# Mutations in a nanobody designed against a Bradyrhizobium DUF1579 protein

## The starting design

The starting design was a 115-residue nanobody (VHH), modelled against mostly β-strand surface on a DUF1579 domain-containing protein from Bradyrhizobium. All structures and effects on binding described here were computed, not measured. Residues are numbered sequentially along each chain, without an antibody numbering scheme.

Target sequence: MSLKLSVTQTSLAAACFALVALGAFPAEATLDALAGSWSGTGSMKPKDGQNERVRCKVAYNVTKPGRSLTLDLKCASEAYKMILSANIEQNGTDFSGNWFESEYRQGGKIYGSSVEDGLIEARIEGNTVAALVTIRTKGTHQSFVMDAPGAWVSQVAIELNKDSK

Starting nanobody sequence: QVQLVESGGGLVQAGGSLRLSCAASGFTISRLIMYWYRQAPGKEREWVAAILTRFGFTEYADSVKGRFTISRDNAKNTVYLQMNSLKPEDTAVYYCYVRRSGDYWGQGTQVTVSA

Backbone model:
């Protein structure tokens, strides 16, 4: 049984990757602007230990223009693989949703807001941990920072670019 | 222009309390994550607490959980840090911080906890 790896690390890892996919939304902008694929690299900072490099791909699929989207995220590092989906609903500048990660069978909720020009602030909830996330999107570039001090992984930072195809 | 101004620091005996304030100007805090950091002499700056102001969700460093409470007043554009049961190891300069188009730090307020 791989329970040792799955409980704490899985929740944080899955939570980290879920929010990489949430791009910025201008006021009254539809979620359609994020449609397509994004890819990039970043790092995970363990509470104790060395940073670990990650590579990620995310696809956004708009299911209801201006209201709903799904995302599919695949991330990998030397030690971990993550396959995550989420459903996101927008109401005004607020967002909420659910995420599920299939490799470790973890899930939870997402709450967030579009703050201004390409800036999103959010909270992810897993079973035993939560994290605060800042996402900034500018053109075809997106940066993602997650802060979860006290958790096994204290910070995740990822830089993404929109795929050309 | 973004400005953050901390106040409320001072000298207090161990076991005592202080309340810090961070007044923000040049932006509205109402949907942002607002942070408190601290830096003790000879140490790196460390995260203390954060609040997602839209929903009131809070997160704390393990060293302060149960003793510190971060809060906000969106109408006053201000974030607070209530510090209870203070210990000498809480002695530090406390900084308010926000991540927007860049990283913005306040000038800091000194907190000194005597044995």
């Amino acid at each position: 049984m791989s329970l040792k790896l799955s409980v704490t690390q899985t929740s944080l890892a899955a939570a980290c990757f879920a929010l990489v996919a949430l791009g910025a939304f201008p006021a009254e902008a539809t979620l359609d602007a994020l449609a397509g694929s994004w890819s990039g690299t970043g790092s995970m900072k363990p509470k104790d230990g060395q940073n670990e490099r990650v590579r990620c791909k995310v696809a956004y699929n708009v299911t209801k223009p201006g209201r709903s989207l799904t995302l599919d995220l695949k991330c990998a590092s030397e030690a971990y693989k993550m396959i995550l989906s989420a459903n996101i609903e927008q109401n005004g500048t607020d967002f909420s949703g659910n995420w599920f990660e299939s490799e470790y069978r973890q899930g939870g909720k997402i709450y967030g807001s579009s703050v201004e020009d390409g800036l999103i602030e959010a909270r992810i909830e897993g079973n035993t941990v939560a994290a605060l996330v800042t996402i900034r999107t500018k053109g075809t570039h997106q940066s993602f920072v997650m802060d979860a001090p006290g958790a096994w992984v204290s910070q995740v930072a990822i830089e993404l670019n929109k795929d050309s195809k | 222009q973004v400005q953050l101004v901390e106040s409320g620091g001072g000298l207090v005996q161990a076991g005592g309390s202080l309340r810090l304030s961070c007044a923000a100007s040049g932006f509205t805090i109402s949907r942002l994550i607002m942070y408190w950091y601290r830096q003790a002499p000879g140490k790196e700056r460390e995260w203390v607490a954060a609040i997602l102001t839209r929903f009131g969700f809070t997160e704390y460093a393990d060293s302060v959980k149960g003793r510190f409470t971060i809060s906000r007043d969106n109408a006053k554009n201000t974030v607070y840090l209530q510090m209870n049961s203070l210990k000498p190891e809480d002695t530090a300069v406390y900084y308010c911080y926000v991540r927007r188009s860049g990283d913005y730090w306040g000038q800091g307020t000194q907190v000194t906890v005597s044995a």

In CDR1, Arg31 lay against target Ser113 and Val115 and hydrogen-bonded to the backbone of Ser114 and Val115. Leu32 and Ile33 flanked target Glu121, and Tyr35 hydrogen-bonded to target Asp147.

In CDR2, Leu52, Phe55 and Phe57 covered target Tyr111, Gly112 and Glu121 to Arg123, while Arg54 and Glu59 formed salt bridges with target Asp94 and Arg123, respectively. In CDR3, Arg99 paired with target Asp147 and Arg100 with target Glu116. From the framework, Trp47 rested on target Pro149 and Asp62 paired with target Lys47.

Each mutant was made from, and compared with, the best design so far.

## Leu52Phe/Gly102Arg

Leu52Phe/Gly102Arg was predicted to boost binding, and both mutations were carried forward. Leu52 had contacted target Glu121 and Ala122, and the phenylalanine extended this to Gly112 and Arg123. A flat ring plausibly suits the backbone that a glycine leaves exposed. In CDR3, Gly102 had no steady contact, and Arg102 only grazed target Arg136.

Binder Arg31 also rearranged, exchanging some earlier contacts for hydrogen bonds to target Thr93 and Ser113 and a salt bridge with Asp94. Wider coverage by Phe52 was a likely contributor, although neither mutation was tested alone.

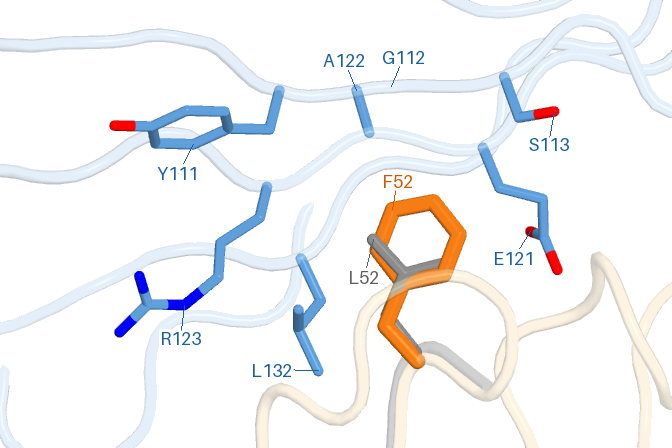
Leu52Phe near target Gly112, Glu121, Ala122 and Arg123, with the old side chain in gray, the new one in orange and target residues in blue. Throughout, dashed lines are the polar contacts of just the one model drawn; only those that persist from model to model count as bonds in the text.

## Tyr35His/Ser101Val

With Tyr35His/Ser101Val, the modelled interaction became much weaker. The mutant could not be placed reliably on the target. Binder Tyr35 had hydrogen-bonded to target Asp147, which the shorter histidine may have failed to reach. Ser101 had only brushed target Arg136, but valine introduced a nonpolar branch beside that charged residue. Either mutation could have been responsible.

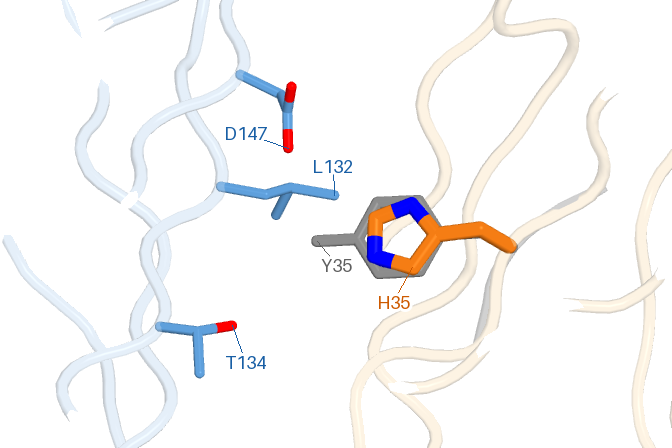
Tyr35His near target Leu132, Thr134 and Asp147.

## Phe55Trp

Phe55Trp was predicted to diminish binding sharply. Binder Phe55 had fitted against target Asp94 and Gly112, whereas the mutant found no well-defined binding position. Since the residue remained aromatic, the larger indole was probably too bulky or the wrong shape for this site.

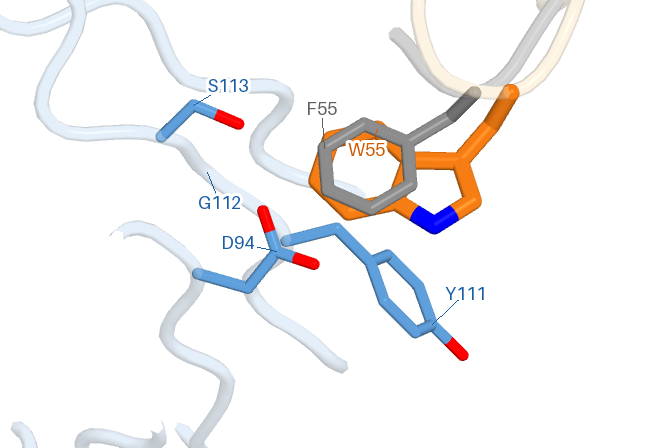
Phe55Trp beside target Asp94, Tyr111 and Gly112.

## Arg31Trp/Arg100Glu

The pair Arg31Trp/Arg100Glu greatly weakened the modelled interaction, leaving no trustworthy model of the complex. Arg31 had made polar contacts with target Thr93, Asp94 and Ser113, a network that tryptophan would be poorly equipped to reproduce. Arg100 had paired with target Glu116, so glutamate there could have turned attraction into repulsion. The two effects could not be separated.

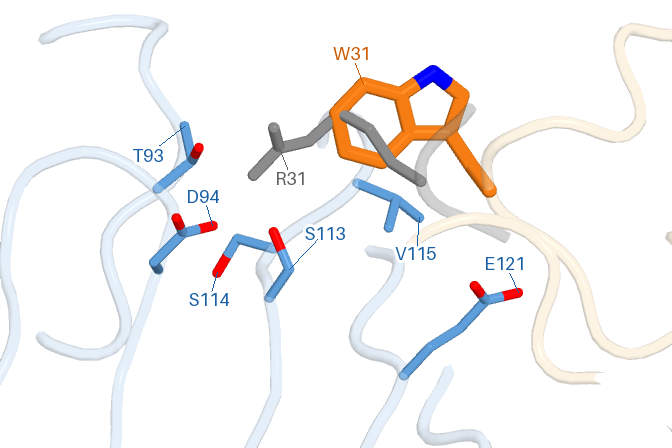
Arg31Trp near target Thr93, Asp94, Ser113 and Val115.

## Arg31Glu

Arg31Glu on its own caused a large fall in predicted binding, and the nanobody's placement became uncertain. Glutamate cannot donate the hydrogen bonds that arginine had offered to target Thr93 and Ser113, and it would bring a negative charge near target Asp94. Both features probably made it a poor match.

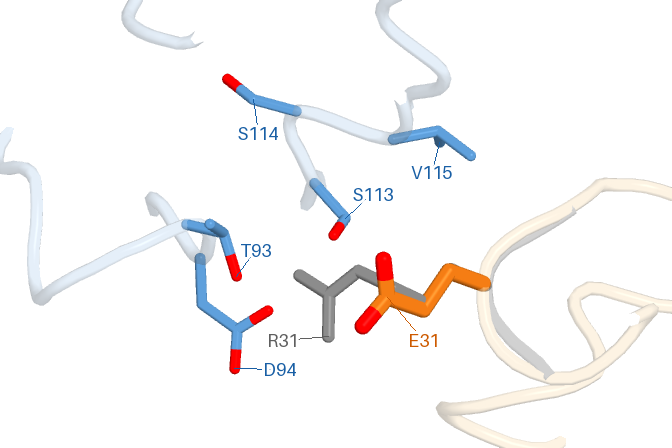
Arg31Glu, laid onto the earlier design's pose, near target Thr93, Asp94 and Ser113.

## Arg54Phe

Predicted binding was far weaker for Arg54Phe, which yielded no dependable binding arrangement. Binder Arg54 had formed a salt bridge with target Asp94. A phenyl ring offers a carboxylate neither an opposite charge nor a hydrogen bond, suggesting that this CDR2 pairing helped to anchor the nanobody.

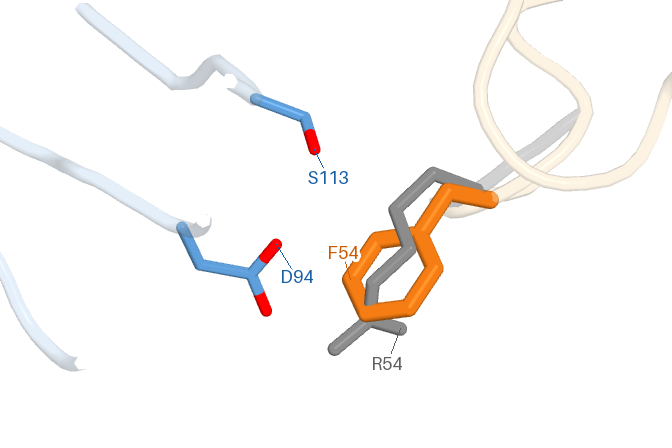
Arg54Phe, superimposed on the earlier design's pose, near target Asp94 and Ser113.

## Arg31Phe/Arg100Tyr

Combining Arg31Phe with Arg100Tyr was predicted to diminish binding severely. No convincing complex emerged. The mutations removed the arginines that had paired with target Asp94 and Glu116. Neutral rings would avoid charge repulsion, but apparently could not replace those polar contacts. The share due to each position remained unknown.

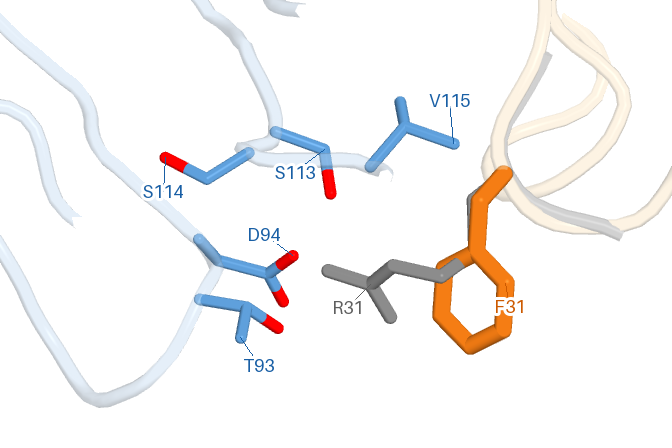
Arg31Phe, overlaid on the earlier design's pose, near target Thr93, Asp94 and Val115.

## Arg54Tyr/Ser101Thr

For Arg54Tyr/Ser101Thr, the modelled interaction was much weaker, and the nanobody had no clear seat on the target. Tyrosine could in principle hydrogen-bond to target Asp94, but it lacks the charge of Arg54. Because Ser101 had scarcely touched target Arg136, and Arg54Phe alone had given a similar result, position 54 was the likelier cause.

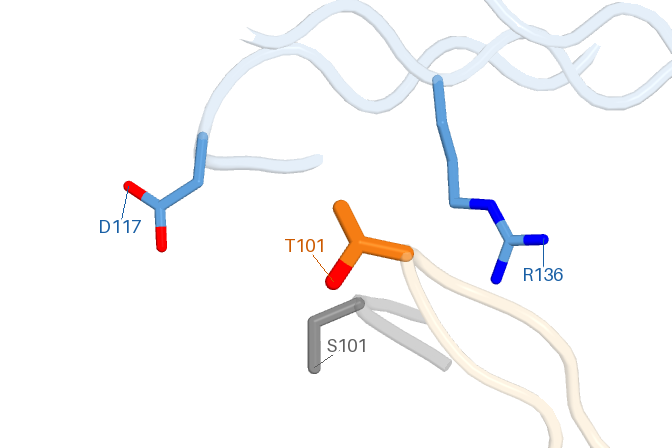
Ser101Thr, laid onto the earlier design's pose, near target Asp117 and Arg136.

## Phe52Ile/Phe57Tyr

A steep loss of predicted binding followed Phe52Ile/Phe57Tyr, with no reliable placement of the mutant. Phe52 had covered target Gly112 and Glu121 to Arg123, and Phe57 had lain against target Tyr111 and Arg123. Branched isoleucine may have fitted the flat patch poorly, or the added hydroxyl at position 57 may have been hard to accommodate.

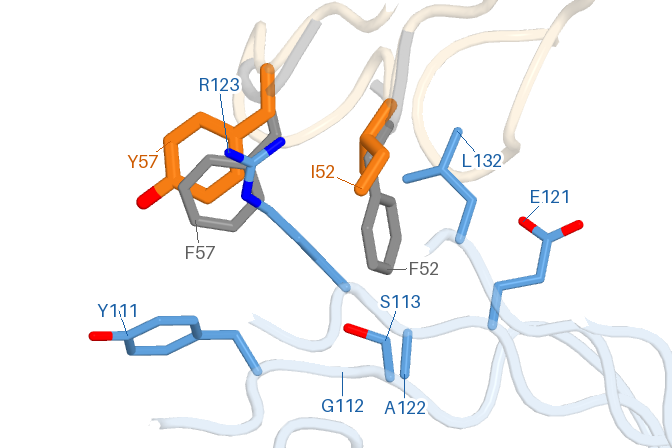
Phe52Ile/Phe57Tyr near target Tyr111, Gly112, Glu121 and Arg123.

## Leu32Ser/Ser101Thr

Leu32Ser/Ser101Thr left the modelled interaction essentially unchanged and was not retained. Leu32 had packed against target Val115, whereas Ser32 only skimmed Glu121. Thr101 remained peripheral, lightly touching target Glu116 and Arg136.

Binder Arg31 lost its bonds to target Asp94 and Ser113, and Phe52 lost contact with Gly112, so these particular contacts appeared dispensable here. The tolerance of Thr101 also supported position 54 as the source of the loss in Arg54Tyr/Ser101Thr.

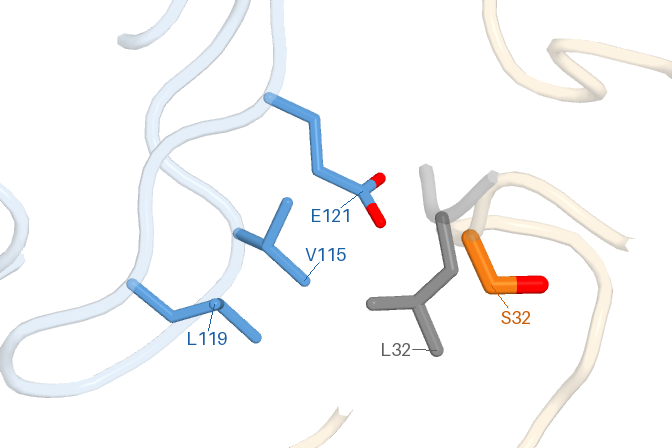
Leu32Ser near target Val115, Leu119 and Glu121.

## Thr53Val/Ser101Gln

Thr53Val/Ser101Gln made the modelled interaction much stronger and became the best design so far. Position 53, in CDR2, had no steady target contact before or after. Gln101, however, hydrogen-bonded to the backbone of Asp117 in a target loop, where serine had only brushed Arg136. The longer glutamine probably supplied the necessary reach.

In addition, binder Leu32 regained contact with target Glu121, and binder Arg99 no longer sat close to the like-charged target Arg136. These changes could all have helped, and an indirect effect of Val53 on the shape of CDR2 was not excluded.

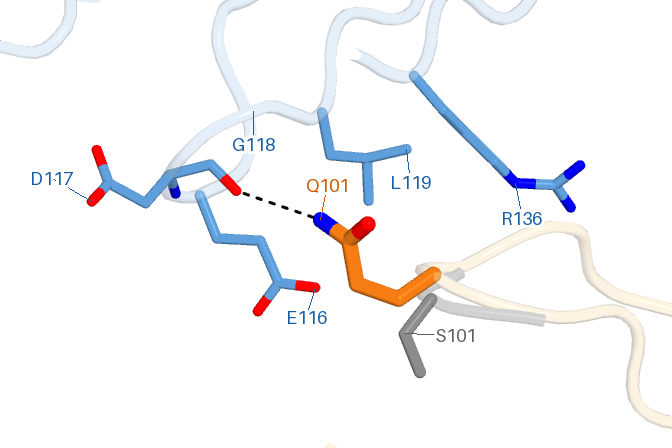
Ser101Gln beside target Glu116, Asp117 and Arg136.

## Arg31Leu/Phe52Tyr

Arg31Leu/Phe52Tyr was predicted to diminish binding substantially. Leu31 kept the contact with target Val115 but none of arginine's polar bonds. Tyr52 preserved the ring's packing and added hydrogen bonds to target Ser113 and the Glu121 backbone. Elsewhere, binder Phe55 lost contact with target Asp94, and Arg99 again approached target Arg136.

The new hydrogen bonds were thus no guarantee of improvement. Losing Arg31 was a plausible cause, consistent with the other mutants at that position, but Tyr52 was never tested alone.

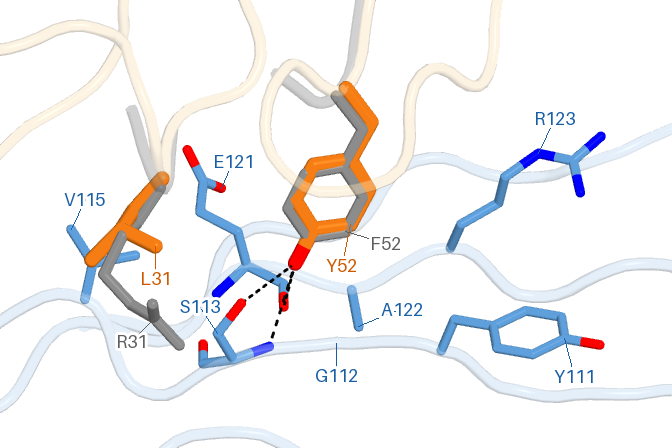
Arg31Leu/Phe52Tyr near target Ser113, Val115, Glu121 and Arg123.

## Tyr35Arg

The modelled interaction grew stronger with Tyr35Arg, which was carried forward. By this stage, binder Tyr35 made only glancing contact with target Leu132, Thr134 and Asp147. Arginine formed a salt bridge with Asp147, which was also paired with binder Arg99. A long, flexible, positive side chain appeared to engage this carboxylate better than the neutral ring.

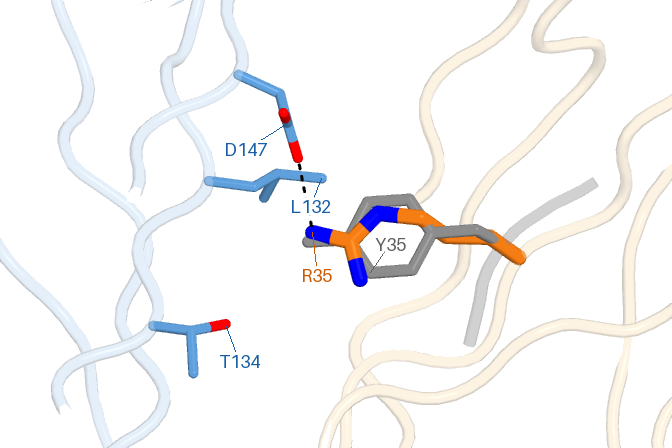
Tyr35Arg beside target Leu132, Thr134 and Asp147.

## Arg99Gly/Arg100Tyr

Predicted binding dropped heavily with Arg99Gly/Arg100Tyr, and no credible complex was obtained. Arg99 had hydrogen-bonded to target Thr134, packed against Thr134 and Val145, and paired with Asp147. Glycine removed that entire side chain and may have loosened CDR3. Tyr100 simultaneously gave up the charge that had paired with target Glu116, so the loss could not be assigned to one position.

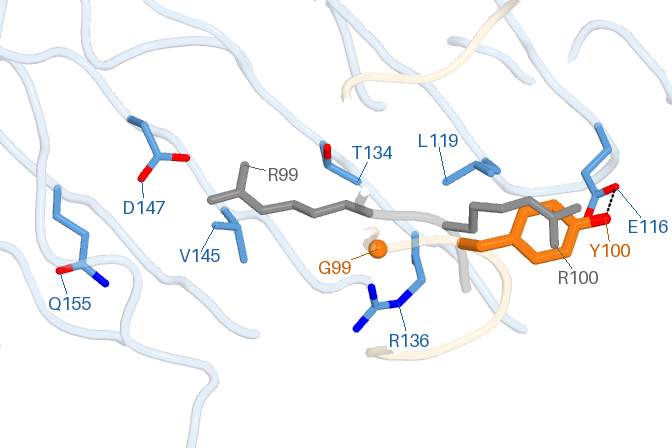
Arg99Gly/Arg100Tyr near target Glu116, Thr134, Arg136 and Asp147.

## Arg99Lys

Arg99Lys weakened the modelled interaction greatly. Lysine still packed against target Thr134 and Val145, but it lost both the Thr134 hydrogen bond and the Asp147 salt bridge, and its charge lay near target Arg136. Positive charge alone was therefore insufficient. Arginine's longer reach and broad guanidinium group probably allowed it to engage both partners at once.

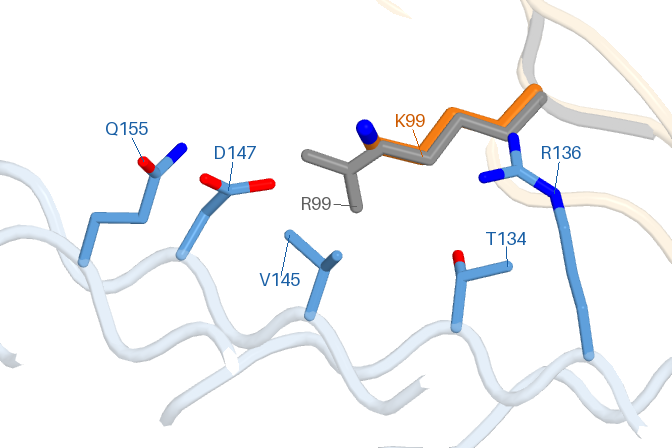
Arg99Lys near target Thr134, Arg136, Val145 and Asp147.

## Phe52Leu/Phe57Leu

Phe52Leu/Phe57Leu was predicted to diminish binding. Leu52 touched only target Tyr111, abandoning the ring's contacts with Gly112 and Glu121 to Arg123. Leu57 kept the same target partners as phenylalanine, Tyr111 and Arg123. The lost coverage pointed to position 52, in keeping with the earlier gain from Leu52Phe/Gly102Arg, although poorer packing at position 57 remained possible.

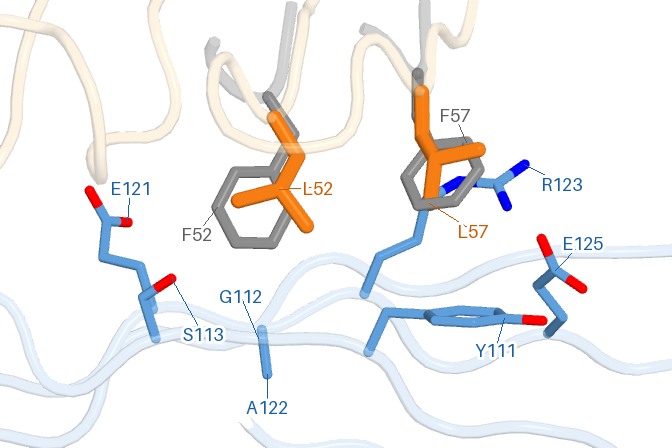
Phe52Leu/Phe57Leu near target Tyr111, Gly112, Ala122 and Arg123.

## Phe55Ser

With Phe55Ser, predicted binding became far weaker. Phenylalanine had contacted target Asp94, Tyr111 and Gly112, whereas serine held no steady contact. Binder Leu32, Phe52 and Phe57 also lost contacts, and a new salt bridge between framework Glu44 and target Lys45 did not compensate. Phe55 seemed to support its neighbours' packing, with serine too small for the role and tryptophan probably too large.

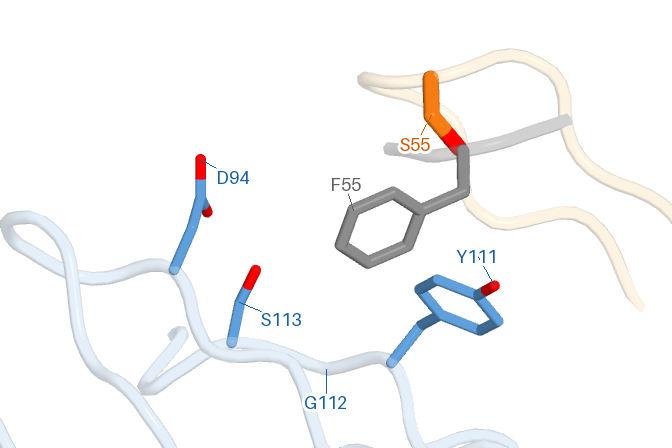
Phe55Ser beside target Asp94, Tyr111 and Gly112.

## Glu59Val

Glu59Val gave a weaker modelled interaction. Binder Glu59 had formed a salt bridge with target Arg123, while valine packed against target Leu132 and Pro149 instead. The nanobody shifted: its Arg35 and Trp47 gained contacts around target Asp147, but Phe52 and Phe55 left Gly112, and Phe55 also left Tyr111. The salt bridge may have helped to hold the CDR2 rings in position.

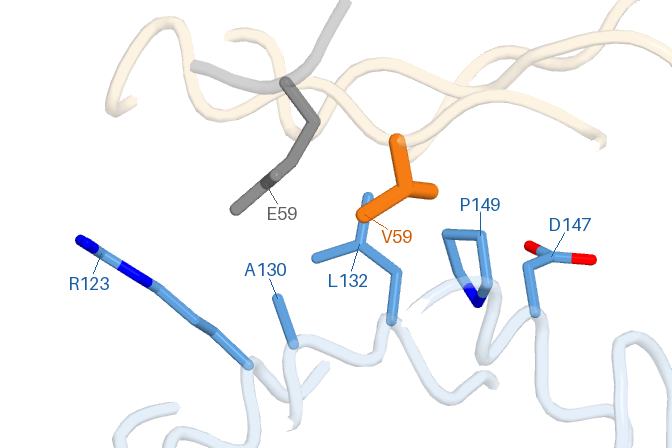
Glu59Val near target Arg123, Leu132 and Pro149.

## The best design

The best design overall carried Tyr35Arg/Leu52Phe/Thr53Val/Ser101Gln/Gly102Arg. It was predicted to bind far more strongly than the starting nanobody, through a confidently modelled interface.

Final nanobody sequence: QVQLVESGGGLVQAGGSLRLSCAASGFTISRLIMRWYRQAPGKEREWVAAIFVRFGFTEYADSVKGRFTISRDNAKNTVYLQMNSLKPEDTAVYYCYVRRQRDYWGQGTQVTVSA

In this model, binder Asp103 also paired with target Arg136. Arg31 contacted target Ser113, Val115 and the Ser114 and Val115 backbone, as at the start, with no salt bridge to Asp94.

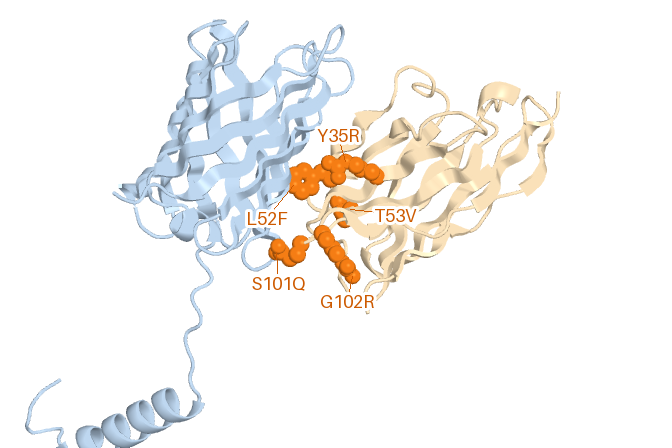
The whole final complex, with the target in pale blue, the nanobody in pale orange and side chains that differ from the start as orange spheres.

## What the predictions favor against this target

The predictions favored arginines facing the target's acidic residues: binder Arg54 at Asp94, Arg35 and Arg99 at Asp147, and Arg100 at Glu116, although position 100 was never mutated alone. Arg31 was also favored, probably for its hydrogen bonds to the target strand around Ser113 to Val115. Opposite target Arg123, the preference was for an acidic residue, Glu59.

Over target Tyr111, Gly112 and Glu121 to Arg123, the models favored phenylalanines at binder positions 52, 55 and 57, with the clearest evidence at 55. Gln101, which reached the target Asp117 backbone, was worth retaining with its companion Val53, while Leu32 appeared replaceable.

The predictions argued against a negative charge at position 31, a neutral ring at 54, lysine at 99, a much larger or smaller residue at 55, and trading the Glu59 salt bridge for nonpolar packing.